Q: How does a binder cover exposed hydrophobic side chains when many of their neighbours are charged? That is the problem at this largely helical, acid-rich site on a PIN domain-containing protein from Cyanobacteriota.

The target: MKIPNSPIILDACCILNFYASDHFLEILLAINAQFYVTLVVQEKELQKLQKQKNNDNQEMNVLEIAIAQELLKVVDFESEEEAELFVNYAFQIDDGEAASCAIAVSRGWAIATDDRRAISFIKSEELSLEILSTLDLIKYWSEAANLDSLELREVLEVIRVEGRYVPHKSHPLHSWWETAINIS

The starting nanobody: EVQLVESGGGLVQAGGSLRLFCAASGFTFSDIEMSWLRQAPGKRREWVALIRINGFTFFADSVKDRFTISRDNAKNTVSLQMNSLKPEDTAIYFCARLTRDEDDDYSPVGLYWGQGTQVTVSS

Predicted structure:
Amino acid sequence: MKIPNSPIILDACCILNFYASDHFLEILLAINAQFYVTLVVQEKELQKLQKQKNNDNQEMNVLEIAIAQELLKVVDFESEEEAELFVNYAFQIDDGEAASCAIAVSRGWAIATDDRRAISFIKSEELSLEILSTLDLIKYWSEAANLDSLELREVLEVIRVEGRYVPHKSHPLHSWWETAINIS
Amino acid sequence: EVQLVESGGGLVQAGGSLRLFCAASGFTFSDIEMSWLRQAPGKRREWVALIRINGFTFFADSVKDRFTISRDNAKNTVSLQMNSLKPEDTAIYFCARLTRDEDDDYSPVGLYWGQGTQVTVSS
């Protein structure tokens, strides 16, 4: 699998699944690309990650650590063109996806998303974005880190259970997922 | 019960000024990106201005340097100051929130903007 030579914007679902995997920092470190999250997504998903955890948690969660270490950078709109793209896209797709798409289109970056509505929108609008999935990045990391089949299965099981993630049958890596998660 | 209510529209002569207001309720206003849109007769709705939660502002080229946008998080309001108005600015102006709820399966797109306020600029 090829990792793009451009920065990669992570959508909320990718971030949540990396977080659920317990390997968030390792995944980002293993991939030779600069990762970004939009301010729109950070504000929605950071609040969600801190809800219902515990009231006296003094430690930074792994998402906050990734940002503090610049493994994941926060990005916002820098031009009127990006703002217009965002507003126009937000009529068709969720605002987090719209912000990610607007910046990716404007700057020639790749986007990592599993949302079928966003992927369909990108294709129907012919935005020419390189699209990666959570599983594309997990598979790359598992190979770079030399995970054995049992280690990989355990990672995918945690994502399935804690991230509530199962790839659709049409996902390019669906058969890879089925093989990996069903190893005995 | 998300509500966006625009006001301040009216008839004004070219070169004049007008200030639009948007009152927001039913959501946490300070966490939401806010925008103004407009729709002229026979045209598609177009973007006018955006104000971010961090206070940064962005404007369509056609209104840049003539319009300003501001928000008051204590009053849950967004305003649009329109100066040096032209007949081409004649439109219905809509206040829009740009962040959808996480449970958007039941959130209609229409909850993203209000009913609008008419601005008419005469020659």
């Amino acid at each position: 699998m090829k990792i793009p030579n451009s920065p990669i914007i992570l959508d909320a679902c990718c971030i949540l699944n990396f977080y659920a995997s317990d390997h968030f920092l390792e995944i980002l470190l293993a991939i030779n690309a600069q990762f970004y999250v939009t301010l729109v997504v950070q504000e929605k998903e950071l609040q969600k990650l801190q809800k219902q955890k515990n009231n006296d948690n003094q430690e930074m969660n792994v998402l906050e650590i990734a940002i503090a270490q610049e493994l994941l950078k926060v990005v916002d709109f820098e031009s009127e063109e990006e703002a217009e793209l965002f507003v126009n896209y937000a009529f068709q797709i969720d605002d987090g996806e719209a912000a990610s798409c607007a910046i990716a289109v404007s700057r020639g970056w790749a986007i990592a998303t599993d949302d079928r509505r966003a992927i369909s929108f990108i294709k129907s609008e012919e935005l020419s974005l390189e699209i990666l999935s959570t599983l594309d990045l997990i598979k790359y990391w598992s190979e770079a880190a030399n995970l054995d089949s049992l280690e990989l299965r355990e990672v995918l099981e945690v994502i399935r259970v804690e991230g509530r993630y199962v790839p659709h049958k049409s996902h390019p890596l669906h058969s890879w997922w089925e093989t990996a998660i069903n190893i005995s | 019960e998300v509500q966006l209510v625009e006001s301040g529209g009216g008839l004004v002569q070219a070169g004049g000024s007008l200030r639009l207001f948007c009152a927001a309720s039913g959501f946490t206003f300070s966490d939401i990106e806010m925008s103004w849109l407009r729709q002229a007769p026979g045209k598609r709705r177009e973007w006018v201005a955006l104000i971010r939660i961090n206070g940064f502002t962005f404007f369509a080229d056609s209104v840049k340097d003539r319009f300003t946008i501001s928000r008051d998080n204590a009053k849950n309001t967004v305003s649009l100051q329109m100066n040096s108005l032209k007949p081409e600015d004649t439109a219905i102006y809509f206040c829009a929130r740009l962040t959808r709820d996480e449970d958007d399966d039941y959130s209609p797109v229409g909850l993203y903007w209000g009913q609008g306020t008419q601005v008419t600029v005469s020659s």

A: Nothing here is measured: the structures and all effects on binding are a model's predictions. Numbering is sequential along each chain, without an antibody scheme. Each mutant of the binder is made from, and compared with, the best design so far, the incumbent.

Q: Binder L50, in CDR2, rests against target F86. What does L50->I do?

A: It ranks far worse, with no reliable pose predicted. Both residues are hydrophobic, so isoleucine's branching next to the backbone may be the difficulty.

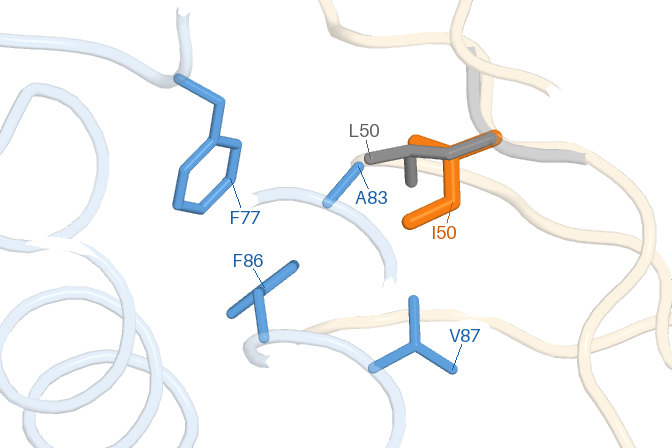
L50->I overlaid on the earlier pose near target F86 and V87, with the old side chain gray, the new one orange and target residues blue. Dashes in these pictures mark polar contacts in a single prediction; the text follows the consensus of the predictions, so the two can differ.

Q: In CDR3, R100 grazes target K44, D94 and D95, while E102 lies near target E45. What about R100->S with E102->L?

A: This mutant ranks better and becomes the incumbent. S100 still brushes both aspartates, and L102 has no lasting contact. Relieving repulsion from E45 could explain the gain, but neither substitution is isolated.

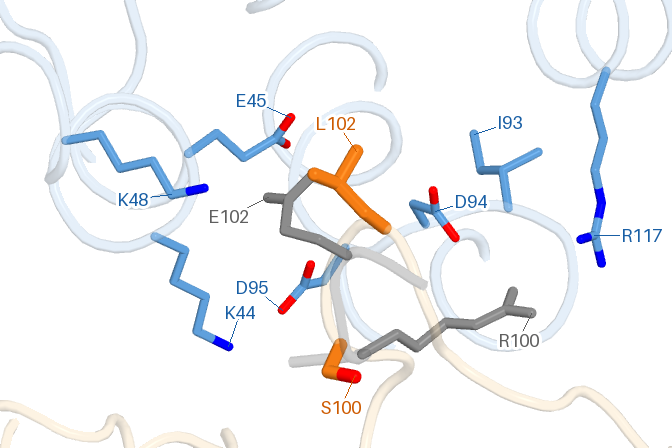
R100->S and E102->L with target K44, E45, D94 and D95.

Q: Binder F59 skims target E80, and T99 makes a backbone-to-backbone hydrogen bond with target D95. How do F59->W and T99->E fare together?

A: Predicted affinity decreases. Both contacts survive and some packing appears elsewhere, but binder K64 loses its salt bridge to E80. An added acid near D95 may also cost something.

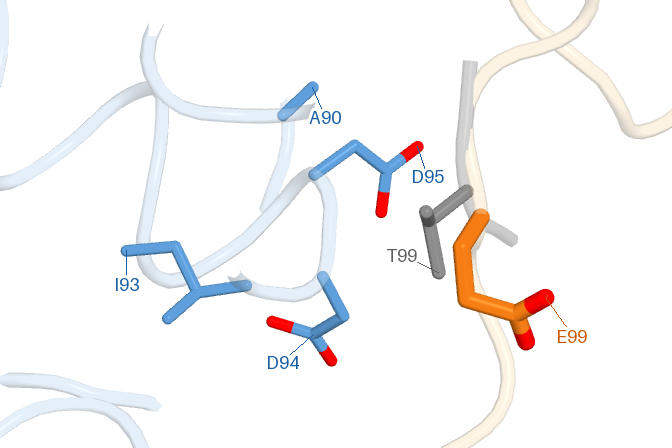
T99->E with target A90, I93, D94 and D95.

Q: R52, in CDR2, forms a salt bridge with target D76 and lies against target F77. What if R52->T accompanies F59->Y, beside target E80?

A: The pair comes out far behind in the prediction. Y59 still skims E80, but T52 holds no partner, and binder D31 loses its backbone hydrogen bond to target K44. The missing salt bridge is a plausible cause.

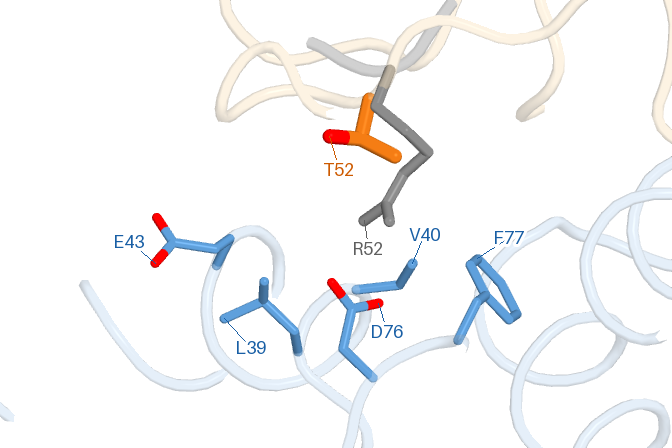
R52->T with target E43, D76 and F77.

Q: F58, in CDR2, nestles against target F77, S79, E80 and A83, while Y112, in CDR3, has no stable contact. And F58->W with Y112->D?

A: They underperform badly in silico, leaving the pose uncertain. Tryptophan may crowd that niche, or the aspartate may disturb CDR3.

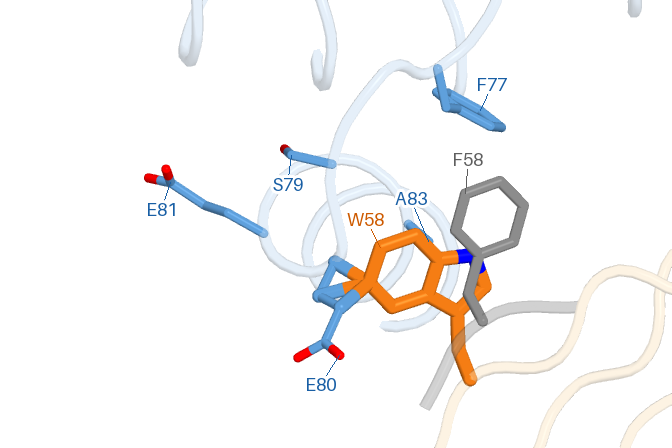
F58->W with target F77, S79, E80 and A83.

Q: Suppose R52->T comes with T99->G, changing the partners of target D76 and D95?

A: That ranks worse. T52 only grazes target F77, and both the salt bridge and the backbone hydrogen bond disappear. Glycine's flexibility may loosen the loop.

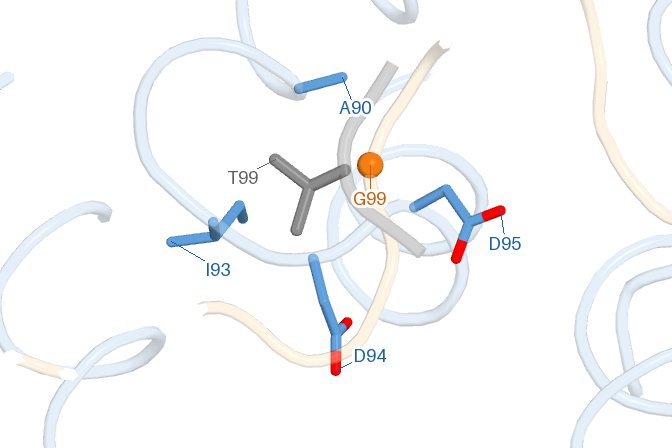
T99->G with target A90, D94 and D95.

Q: L98, in CDR3, covers target F86, V87 and A90. What follows from L98->W?

A: Predicted affinity decreases sharply, and no dependable pose emerges. The indole ring is probably too bulky for this patch.

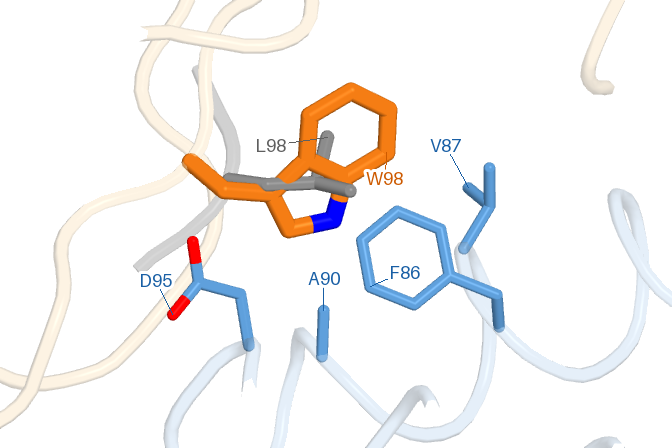
L98->W with target F86, V87 and A90.

Q: What about R52->N with F59->K, at the bridge to target D76 and the light contact with target E80?

A: The mutant ranks far worse and cannot be placed with confidence. Asparagine is short and neutral, so it presumably cannot replace arginine, though the lysine may contribute.

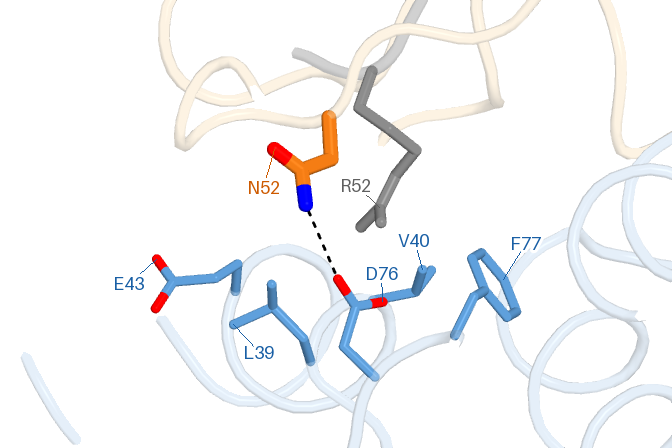
R52->N with target E43, D76 and F77.

Q: In the incumbent, L50 touches target V87 as well as F86. How does L50->I do here?

A: It again comes out far behind in the prediction, without a settled pose. Leucine's shape seems to matter in both backgrounds.

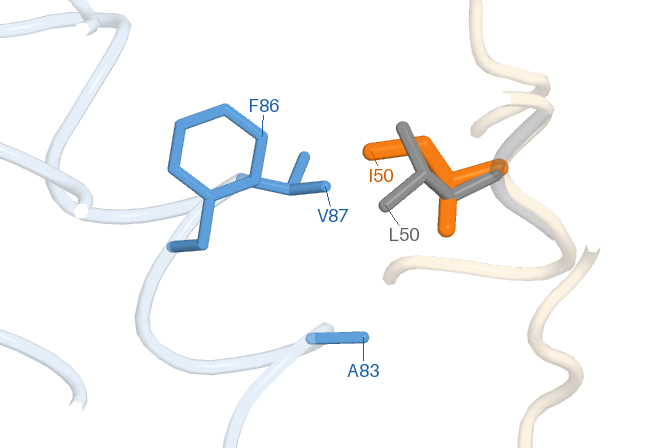
L50->I overlaid on the earlier pose, with target A83, F86 and V87.

Q: D31, in CDR1, hydrogen-bonds through its backbone to target K44. What of D31->N plus L50->W, over target F86 and V87?

A: They are expected to reduce affinity greatly, and the pose is unresolved. Crowding at position 50 would fit its apparent sensitivity to shape, but D31->N cannot be excluded.

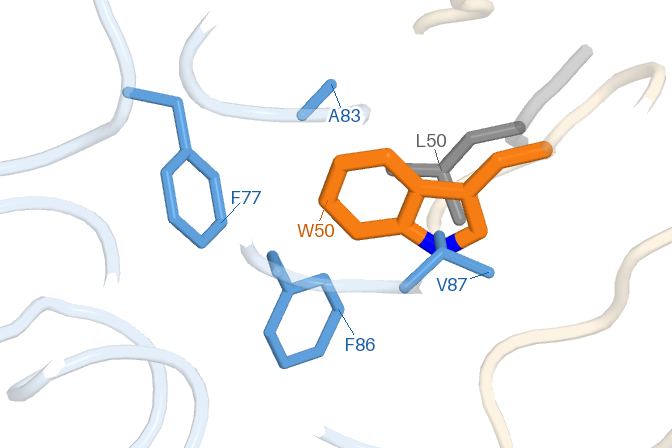
L50->W with target F77, A83, F86 and V87.

Q: And R52->T alone, at the contact with target D76 and F77?

A: It ranks far worse. T52 loses both partners, and CDR3 contacts rearrange, with binder T99 gaining packing but losing its hydrogen bond to target D95. The arginine may steady the wider interface. The contacts don't explain why the pairing with T99->G suffers less.

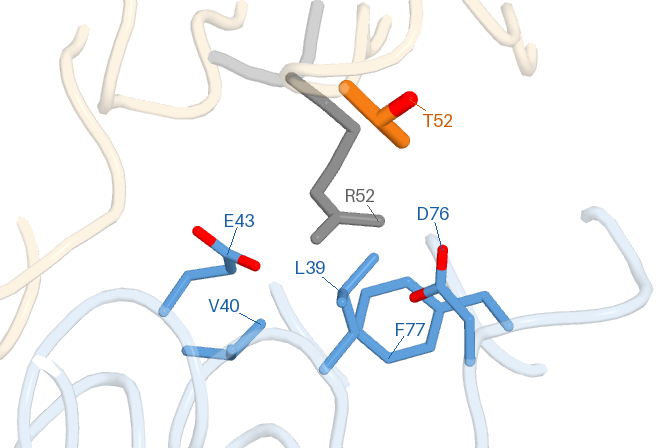
R52->T with target L39, V40, D76 and F77.

Q: How does R52->Y fare against the same target pair, D76 and F77?

A: It underperforms heavily in silico, with no trustworthy pose. An aromatic ring apparently cannot stand in for a long, positive side chain.

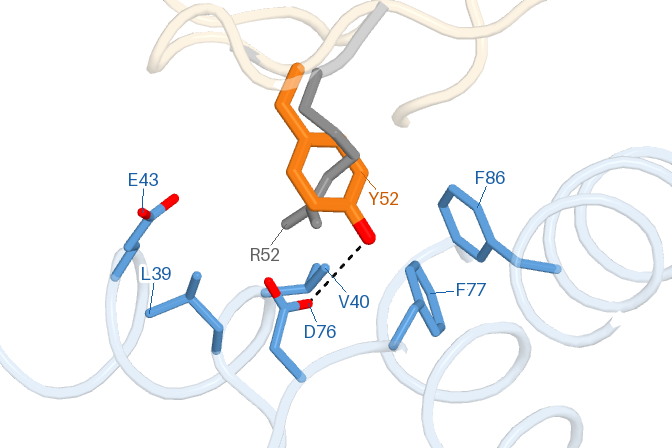
R52->Y with target D76, F77 and F86.

Q: E33, in CDR1, leans on target F86, and S100 brushes target D94 and D95. What do E33->W and S100->I give?

A: Predicted affinity decreases steeply, and the placement is uncertain. Both add hydrophobic bulk near charged residues, so either could be responsible.

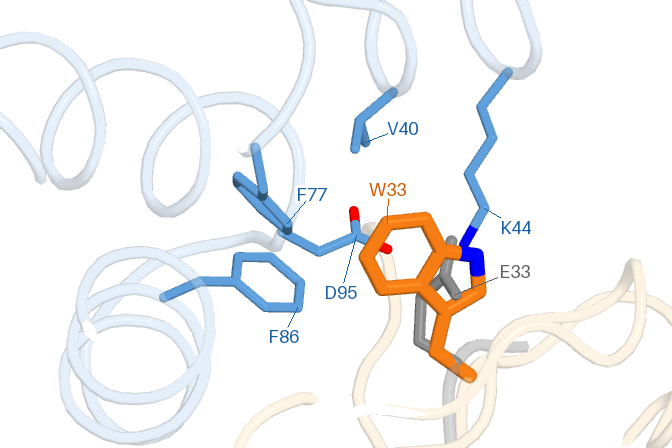
E33->W with target K44, F86 and D95.

Q: What about R52->K with T99->Q, where the old residues bond to target D76 and D95?

A: The mutant ranks worse. K52 keeps the salt bridge and its contact with target F77, and Q99 keeps the backbone bond. Binder W47 loses touch with target E80, but the contacts offer no clear explanation.

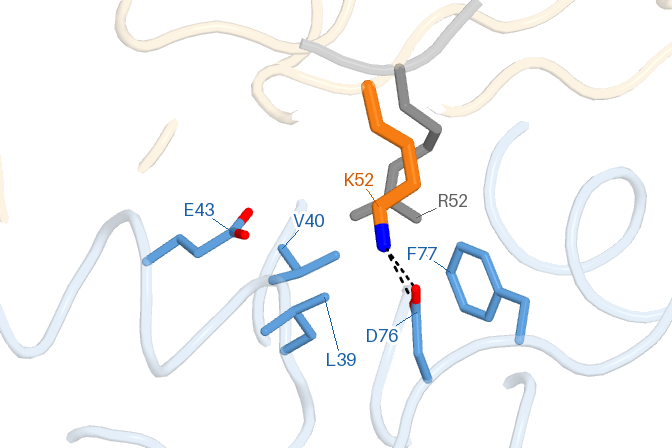
R52->K with target E43, D76 and F77.

Q: And E33->W, beside target F86, with F58->Y, in the niche around target F77 and A83?

A: This combination comes out far behind in the prediction, lacking a reliable pose. Each position is enlarged only alongside another substitution, so crowding at either remains a guess.

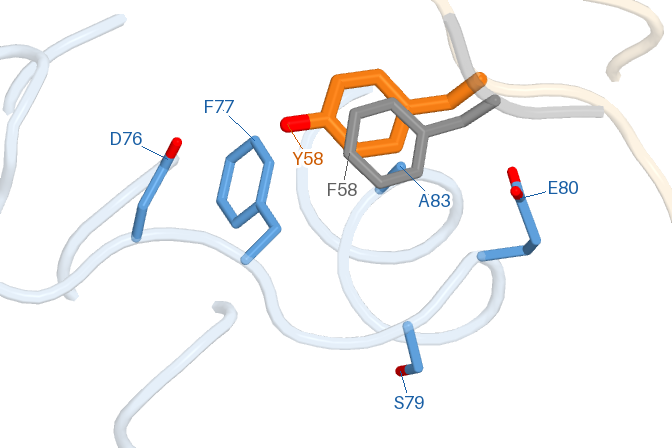
F58->Y with target F77, S79, E80 and A83.

Q: What does L98->D do where leucine meets target F86, V87 and A90?

A: It is expected to reduce affinity severely, and no convincing pose appears. Burying a charge against nonpolar side chains is probably too costly.

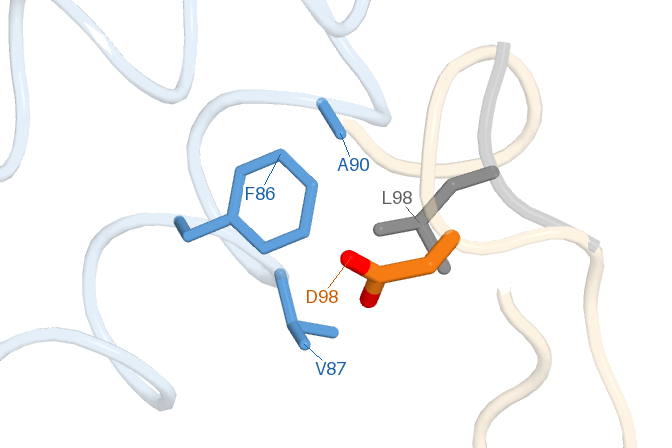
L98->D overlaid on the earlier pose, with target F86, V87 and A90.

Q: F56, in CDR2, just reaches target D76. What happens with F56->R?

A: Predicted affinity increases, making this the incumbent. R56 forms a salt bridge with D76 and a hydrogen bond to the backbone of target F77, while binder R52 gains a bridge to target E43. A positive hydrogen-bond donor likely suits this acidic edge better than a phenyl ring.

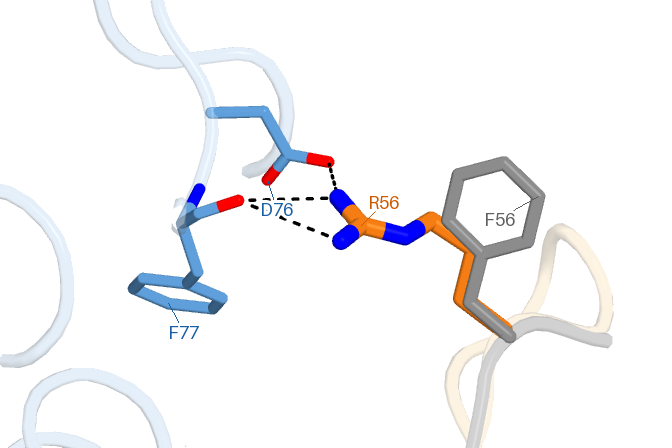
F56->R with target D76 and F77.

Q: Binder T99 now touches target I93 and D94 and hydrogen-bonds to the backbones of target A90 and D95. S107, also in CDR3, has no regular partner. What about T99->L with S107->P?

A: The pair outperforms the incumbent in silico and is kept. L99 makes backbone-to-backbone bonds with A90 and D95 and lies along target A90, F91, Q92 and I93. P107 grazes target R117, binder L98 reaches F91, and binder E33 is no longer close to the like-charged target E43. Leucine may extend the hydrophobic contact while proline stiffens the loop, but their shares are unknown.

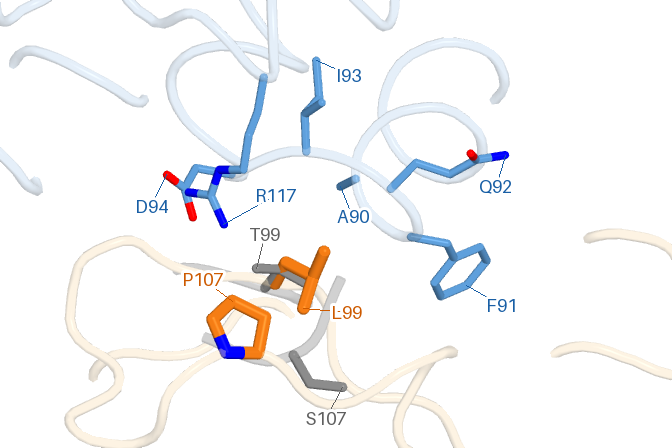
T99->L and S107->P with target A90, F91, I93 and R117.

Q: Which design leads overall?

A: The one carrying F56->R, T99->L, R100->S, E102->L and S107->P. It ranks far better than the start, and its interface is predicted with confidence.

Its sequence: EVQLVESGGGLVQAGGSLRLFCAASGFTFSDIEMSWLRQAPGKRREWVALIRINGRTFFADSVKDRFTISRDNAKNTVSLQMNSLKPEDTAIYFCARLLSDLDDDYPPVGLYWGQGTQVTVSS

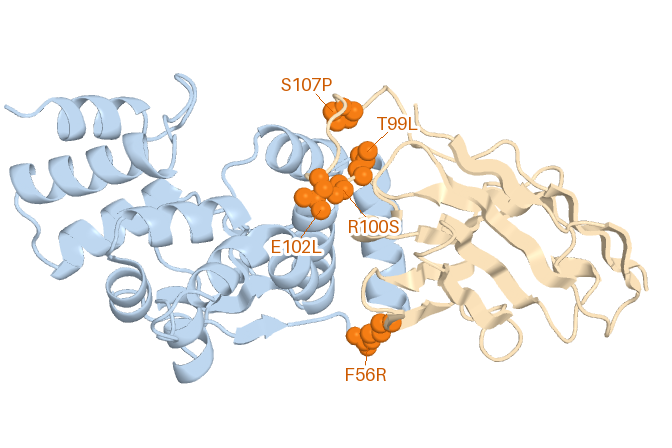
The whole final complex, with the target pale blue, the binder pale orange and side chains that differ from the start as orange spheres.

Q: So what does this target want from a binder?

A: The predictions favor closely fitted hydrophobic cover for target F86, V87, A90 and F91. Binder leucines 50, 98 and 99 supply it, supported by framework L37, W47 and W113, while binder F58 sits against target F77 and A83.

Around that patch they favor long, positive side chains: binder R52 and R56 at target D76, R52 also at target E43, and binder K64 at target E80. The backbone of binder position 99 pairs with target A90 and D95.

They disfavor early branching at position 50, a large ring or an acid at 98, and neutral replacements at 52. Larger aromatics at 33, 50 and 58 also look risky, as do CDR3 acids facing target acids, though that evidence comes only from paired substitutions.